Fitting a nanobody to Listeria dUTPase

Our target is dUTPase from Listeria, an enzyme that hydrolyses dUTP and so helps keep uracil out of DNA. The site spans helices and neighbouring loops, mixing hydrophobic side chains with polar and charged ones.

Here is the target sequence: MNIEKMLEIQTQVDAKIMEKVDIDKPLLQNNLKLALQVEIAEFANELQSFKHWKHNKVIDDAKVKDELADCIAFALALINHYDIGNLNTELMLNTSEAESENKDSEITYSLLESLRISSDIWGQDDVVNILLILLNLAKNTLHFTEEEIEKAYMAKAKINMERQEEGY

And here is the starting nanobody: EVQLVESGGGLVQPGGSLTLSCAASGFTFDDYVLAWYRQAPGKKRELVAGVITPVVTKQMDSVKGRFTISRDNAKNSVYLQMNSLRAEDTAVYYCAAIRLVKIGPDSEYWGQGTLVTVSS

Backbone model:
């Protein structure tokens, strides 16, 4: 997974969006924070880990990957927005495989921590931590490959770029 | 000035316990992955345990269930509780602080190491 390439692509997507938008930087920052929180919640909703009342859960992996891609896109947008340093991508991707008998508990705890951090972002490091939690969850709990995660992001970025070119 | 100072190493019998401590000064832990590495004679340095975020940890398989890493942000310290020690755990143990956001040469700090010897 080439996170540096994904950051470059997200810069291009956001630059295209900003061609048609006049917004001050503090409001843009807060909008991106809220958008990230919304997408984490939508990701949780597709994973259904917290829905203990639901007896016939049907998980749609395509929708899960799509919501993960939205989370990644807004996290990358915030990382680029703060722009204080380069990421240690080797350390971010070098996490151990989790063997868990309680998959729903791991999902719920990881997403709660992501939401906690997202509600109190002080800089680029906080957003990088959120991205790390989401990537670790995707790889080690959901067992998505790095290629699948990157492909889902690239597909989202392509759609977002096409929508801006079409006046969406 | 940034310093990482390890302590708690020494000689211990097999089955014994040690607590390694690492105190940091000159920076805050909040922005760093905190980790313990070890290097046995003639071997490459290897990650023993790390605290990347409160919900993301890493341990090598051979120490799982025996070693516990913890951090205390109020004391600016990281600890490695080592239980059920074996001869194969003999190594120099290094504390490391590694920033996920690299802002220059101050993104990675290492202690000088503390020797742990497990022998009868």
């Amino acid at each position: 997974m080439n996170i540096e390439k994904m950051l470059e692509i997200q810069t291009q997507v956001d630059a295209k969006i900003m061609e048609k938008v006049d917004i001050d930087k503090p409001l843009l920052q807060n909008n991106l924070k809220l958008a990230l929180q919304v997408e984490i919640a939508e990701f949780a909703n597709e994973l259904q880990s917290f829905k203990h009342w639901k007896h016939n859960k049907v998980i749609d992996d395509a929708k899960v990957k799509d919501e993960l891609a939205d989370c990644i896109a807004f996290a990358l947008a915030l990382i680029n927005h703060y722009d204080i340093g380069n990421l240690n991508t080797e350390l971010m991707l070098n996490t151990s495989e989790a063997e868990s008998e309680n998959k729903d508990s791991e999902i719920t705890y990881s997403l709660l921590e992501s939401l906690r951090i997202s509600s109190d972002i002080w800089g680029q490091d906080d957003v990088v931590n959120i991205l790390l939690i989401l990537l670790n969850l995707a790889k080690n709990t959901l067992h998505f490959t790095e290629e699948e995660i990157e492909k889902a992001y690239m597909a989202k970025a392509k759609i977002n770029m096409e929508r801006q070119e079409e006046g969406y | 000035e940034v310093q990482l100072v390890e302590s708690g190493g020494g000689l211990v019998q097999p089955g014994g316990s040690l607590t390694l401590s690492c105190a940091a000064s000159g920076f805050t832990f909040d922005d760093y992955v905190l980790a313990w590495y070890r290097q046995a004679p003639g071997k490459k340095r290897e990650l023993v345990a790390g605290v990347i975020t409160p919900v993301v940890t890493k341990q090598m398989d051979s120490v799982k269930g025996r070693f516990t890493i913890s951090r205390d942000n109020a004391k600016n310290s990281v600890y490695l509780q080592m239980n059920s020690l074996r001869a194969e755990d003999t190594a120099v143990y290094y504390c490391a602080a590694i920033r996920l956001v690299k802002i220059g040469p101050d993104s990675e700090y290492w202690g000088q190491g503390t020797l742990v010897t497990v022998s009868s």

Each chain is numbered sequentially, without an antibody numbering scheme. All the structures and binding effects we discuss are computed, and none is measured.

We begin in the binder's CDR3 with V101H. The valine nestles among target residues I84, G85, Q124, D125 and V128. With this mutant, binding is expected to decrease relative to the start. No reliable structure emerges, so we can only infer that a larger, more polar ring suits this pocket poorly. We keep the valine.

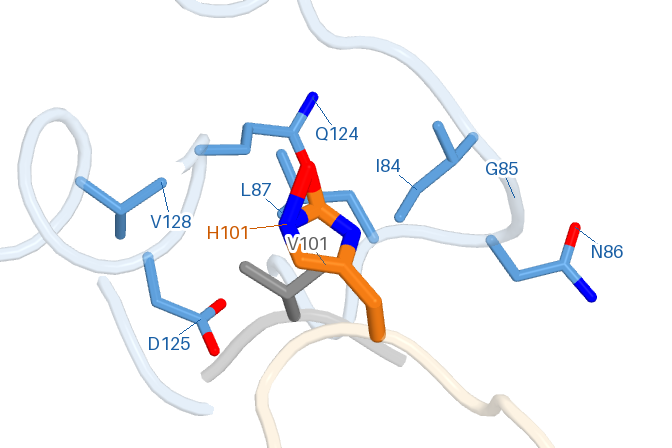
V101H beside target I84, Q124 and V128, with the old side chain gray, the new one orange and target residues blue. Here and below, any dashes link polar atoms that lie close in one sampled model; the text counts only contacts that most of the models share.

Next comes P54R, in CDR2, where the proline only grazes target E113. Our model suggests that this mutation enhances recognition of the target. The arginine lies against E113, though it also approaches the positive target R116. Binder V56 now touches target T95, and T57 forms a backbone hydrogen bond with target S96, while K58 loses its bond to target N94. A longer reach and a resettled loop may both help. This becomes the best design so far.

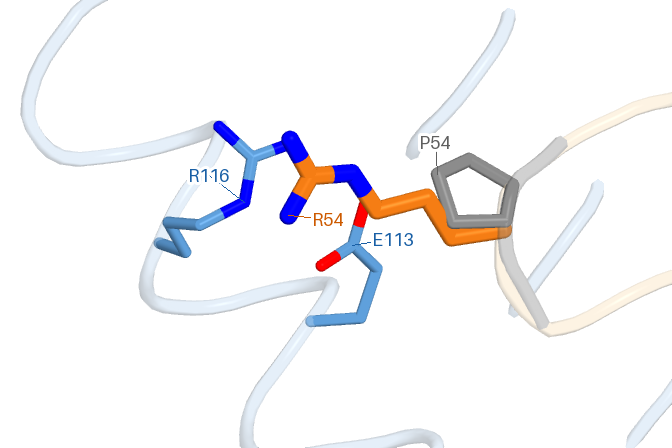
P54R with target E113 and R116.

R54K then replaces that arginine, which sits against target E113 and near R116. The model suggests that affinity stays where it was. Lysine keeps the E113 contact without coming so close to R116, so either long, positive side chain seems to serve. We carry on with arginine.

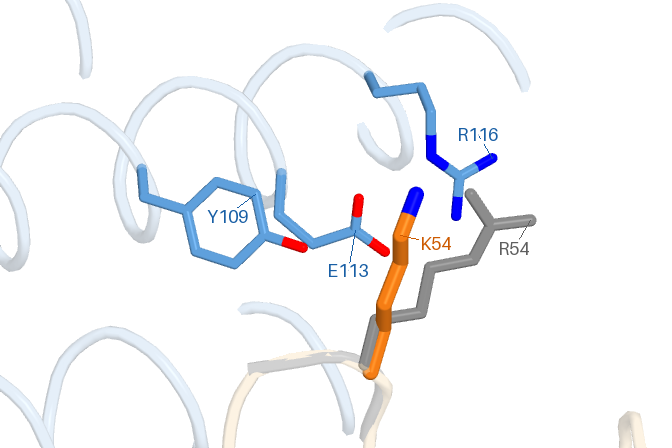
R54K with target Y109, E113 and R116.

V101E puts an acid in place of the valine lodged between target I84, D125 and V128. The complex is predicted to weaken greatly, and its arrangement is uncertain. Burying a negative charge beside D125 is probably costly, and the mutation is dropped.

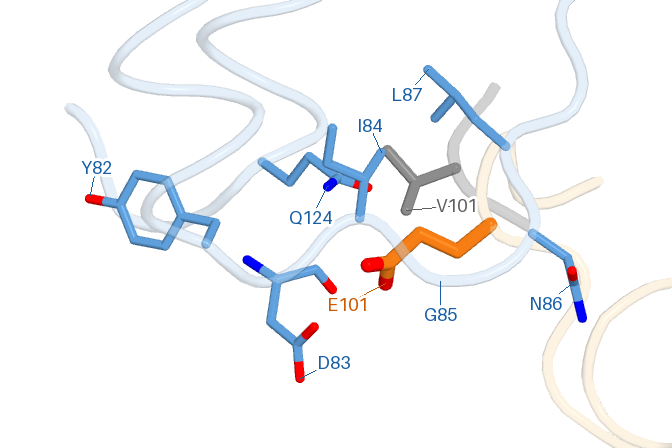
V101E with target D83, I84 and Q124.

Next door is K102Q. The lysine rests on target N88, and its backbone hydrogen-bonds to that of target N86. Binding is expected to stay level with the best design so far. Glutamine preserves both contacts, and binder L100 picks up target M92. The positive charge appears dispensable, though we retain the lysine.

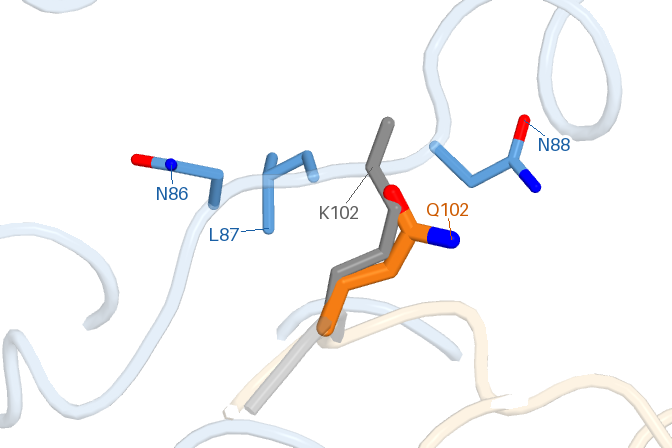
K102Q with target N86, L87 and N88.

V101M offers a longer hydrophobic side chain where the valine meets target I84, G85 and V128. Our model suggests that this severely hinders recognition. There is no dependable pose to inspect, but hydrophobicity alone seems insufficient, and shape probably matters too. Valine stays.

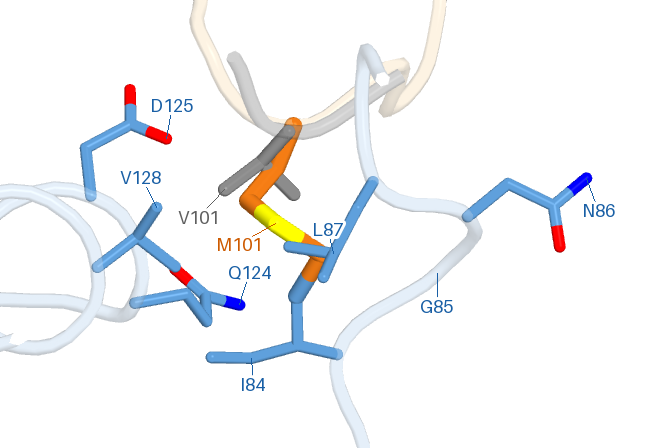
V101M with target I84, G85, D125 and V128.

Back in CDR2, T53Y replaces a threonine that touches target N129, L132 and I133. The model suggests that affinity ends up higher than before. Tyrosine keeps N129 and I133, gives up L132, and reaches target E113 and I117. Meanwhile binder R54 leaves E113 and R116 to lie on target Y109 and form a salt bridge with target E106. The ring plausibly covers the helical surface more fully, and we carry it forward.

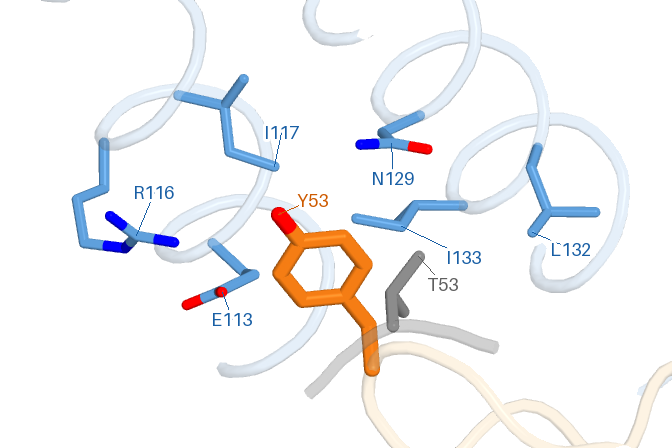
T53Y with target E113, I117, N129 and I133.

Further along CDR2 is Q59Y, where the glutamine just brushes target S96. Owing to this mutation, the modelled complex strengthens. The tyrosine itself makes only glancing contact with target E99, while binder K58 gains contact with target T95. These small changes do not really explain the result. Y59 joins R54 and Y53 in the best design so far.

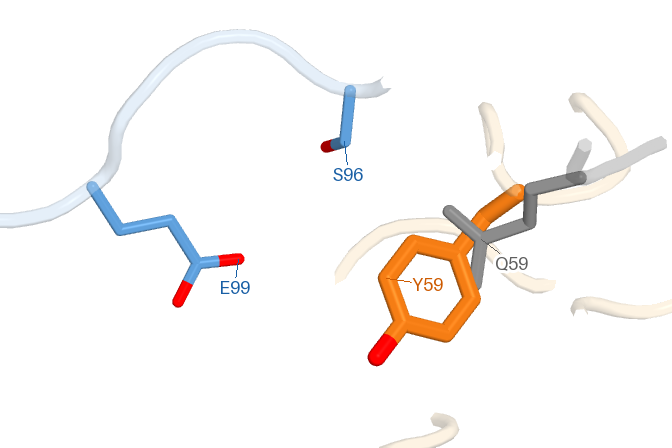
Q59Y with target S96 and E99.

V101T swaps one methyl group for a hydroxyl on the valine that contacts target I84 and V128. Binding is expected to fall sharply, and the model cannot place the binder with confidence. Since threonine has nearly the same shape, the likely problem is burying a polar group. We keep valine.

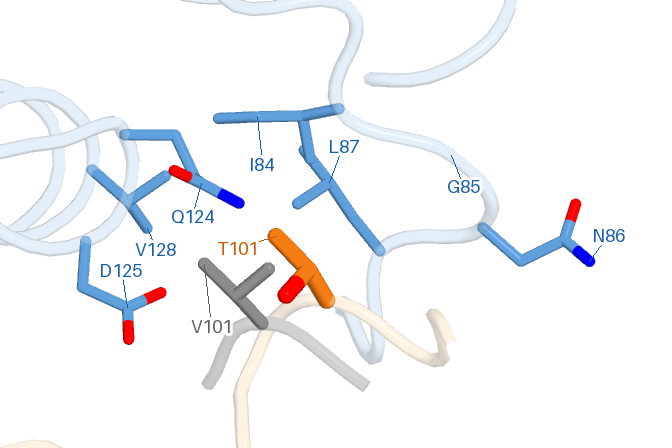
V101T with target I84, Q124, D125 and V128.

In CDR1, D31R reverses a charge. The aspartate lies near the acidic target residues D125 and D126 and hydrogen-bonds to target N129. Our model suggests that recognition is essentially unaffected. Arginine makes a salt bridge with D126 and a backbone hydrogen bond to N129, but binder D30 loses its own bond to N129. The changes may cancel, or an exposed salt bridge may be worth little. Aspartate remains.

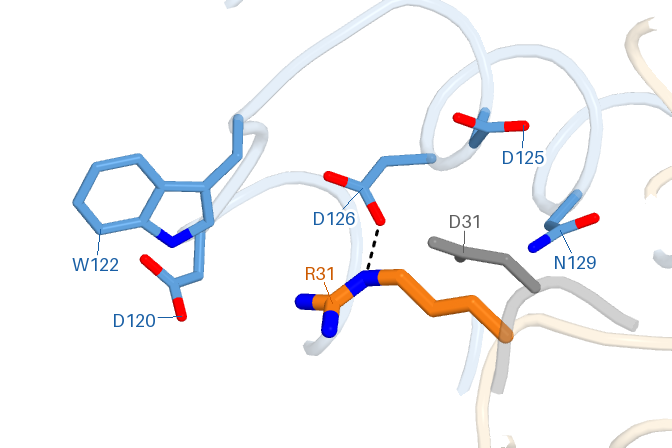
D31R with target D125, D126 and N129.

K102G removes the side chain that rests on target N88, at the position whose backbone pairs with target N86. Predicted affinity is far lower than before, with no trustworthy structure. Because glutamine is tolerated, lost charge is an unlikely cause. Glycine more probably sacrifices packing and loosens the backbone, so lysine stays.

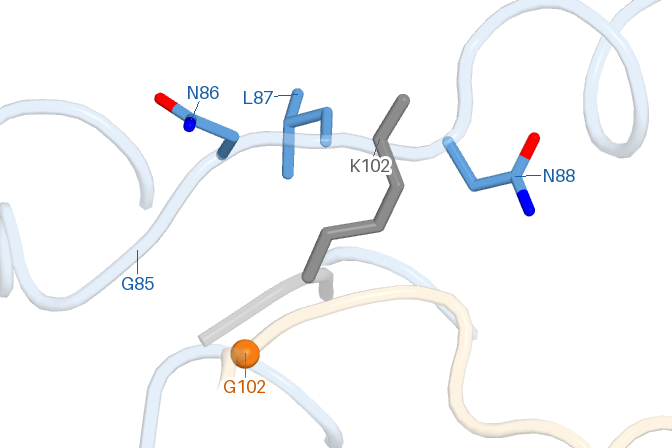
K102G with target N86, L87 and N88.

Now we take a double mutant, V55I/T57N. Binder V55 contacts target T95, L132, I133 and N136, while T57 skims target L91 and N94 through S96. The complex is predicted to weaken substantially. I55 sits on target Y109, away from the valine's patch. N57 makes a backbone bond with S96, but binder K58 loses its backbone bond with N94, and R54 trades target E106 for E113. The loop may be seated less well, though we cannot blame either mutation alone. Neither is kept.

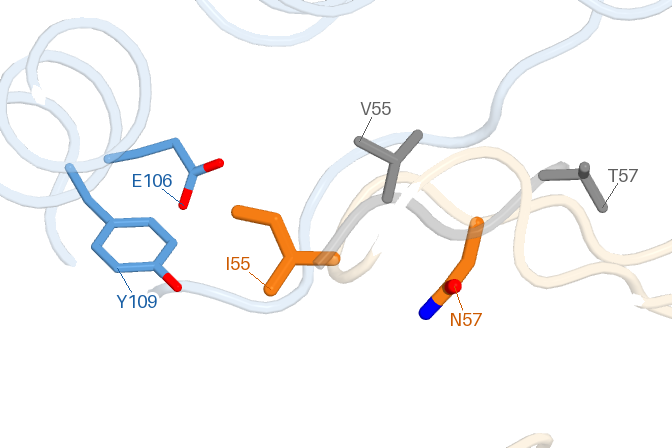
V55I/T57N with target E106 and Y109, the old binder laid onto the new pose.

V55T/V101L changes two valines, the first touching target T95, L132, I133 and N136, the second in the pocket by target I84 and V128. Binding is expected to drop far below the best design so far, and no clear pose emerges. Leucine may fit the pocket badly, and threonine may bring unwelcome polarity, but their effects cannot be separated. Both are set aside.

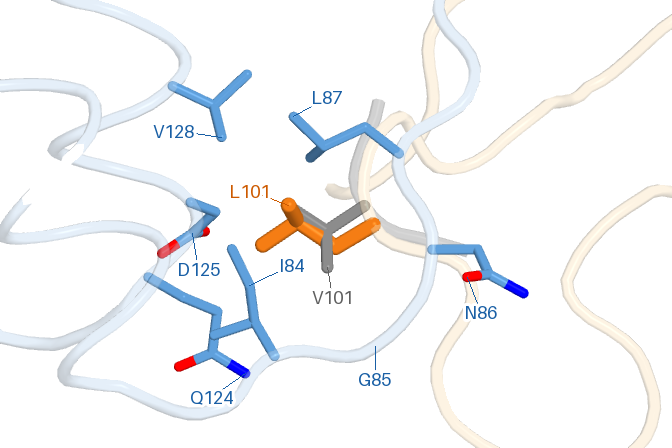
V101L, from V55T/V101L, with target I84, Q124 and V128.

V55Q/V56G alters that same V55, on the target patch around L132 and I133, together with V56, whose backbone pairs with target S96. Our model suggests that the pair strongly hinders recognition. Without a reliable structure, we can only suspect that lost hydrophobic surface, a floppier loop, or both are responsible. We keep neither.

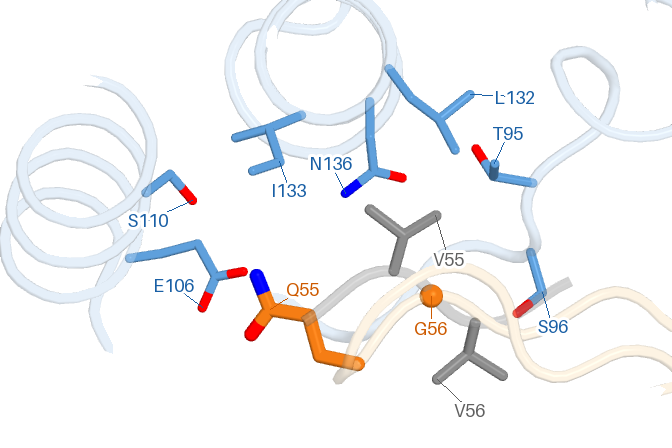
V55Q/V56G with target T95, S96, L132, I133 and N136.

V55F/K58V replaces the valine on that patch along with a lysine that lies against target N94 and T95 and bonds to the N94 backbone. The model suggests that this leaves affinity higher than before. F55 contacts target S110, E113 and I133, and V58 still touches N94 and T95, without the backbone bond. Binder I52 gains target L132, and Y53 hydrogen-bonds to target E113 and R116, while D30 and D31 lose their bonds to target N129. Better packing across CDR2 is a plausible reason, with the credit belonging to the pair. We keep both.

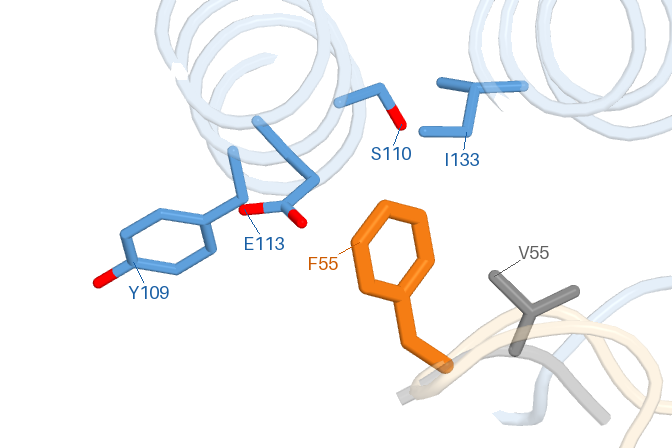
V55F, from V55F/K58V, with target S110, E113 and I133, the old binder laid onto the new pose.

The best design overall is therefore T53Y/P54R/V55F/K58V/Q59Y. It is predicted to bind far better than the start, and its interface is modelled with confidence.

Its sequence is: EVQLVESGGGLVQPGGSLTLSCAASGFTFDDYVLAWYRQAPGKKRELVAGVIYRFVTVYMDSVKGRFTISRDNAKNSVYLQMNSLRAEDTAVYYCAAIRLVKIGPDSEYWGQGTLVTVSS

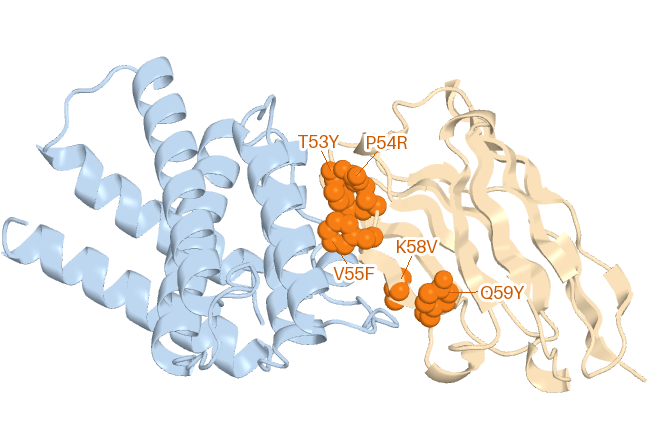
The whole final complex, with the target pale blue, the binder pale orange and the side chains of T53Y/P54R/V55F/K58V/Q59Y as orange spheres.

So what does this target want from a binder? In CDR3, the predictions favor a small, branched, nonpolar valine at 101, seated between target I84 and V128. On either side, binder L100 and K102 pair their backbones with target N88 and N86, while R99 forms a salt bridge with target D125. Position 102 accepts lysine or glutamine.

In CDR2, the predictions favor larger side chains against the target helices: tyrosine at 53, arginine or lysine at 54, and phenylalanine at 55 in combination with valine at 58. Binder residues 56 to 59 follow the target loop from N94 to S96, using packing and backbone hydrogen bonds, and tyrosine is preferred at 59 for reasons that remain unclear.

The predictions argue against polar, charged or longer side chains at 101 and against glycine at 102. They also disfavor the pairs that put isoleucine, threonine or glutamine at 55. And as position 31 shows, an added salt bridge need not improve predicted binding.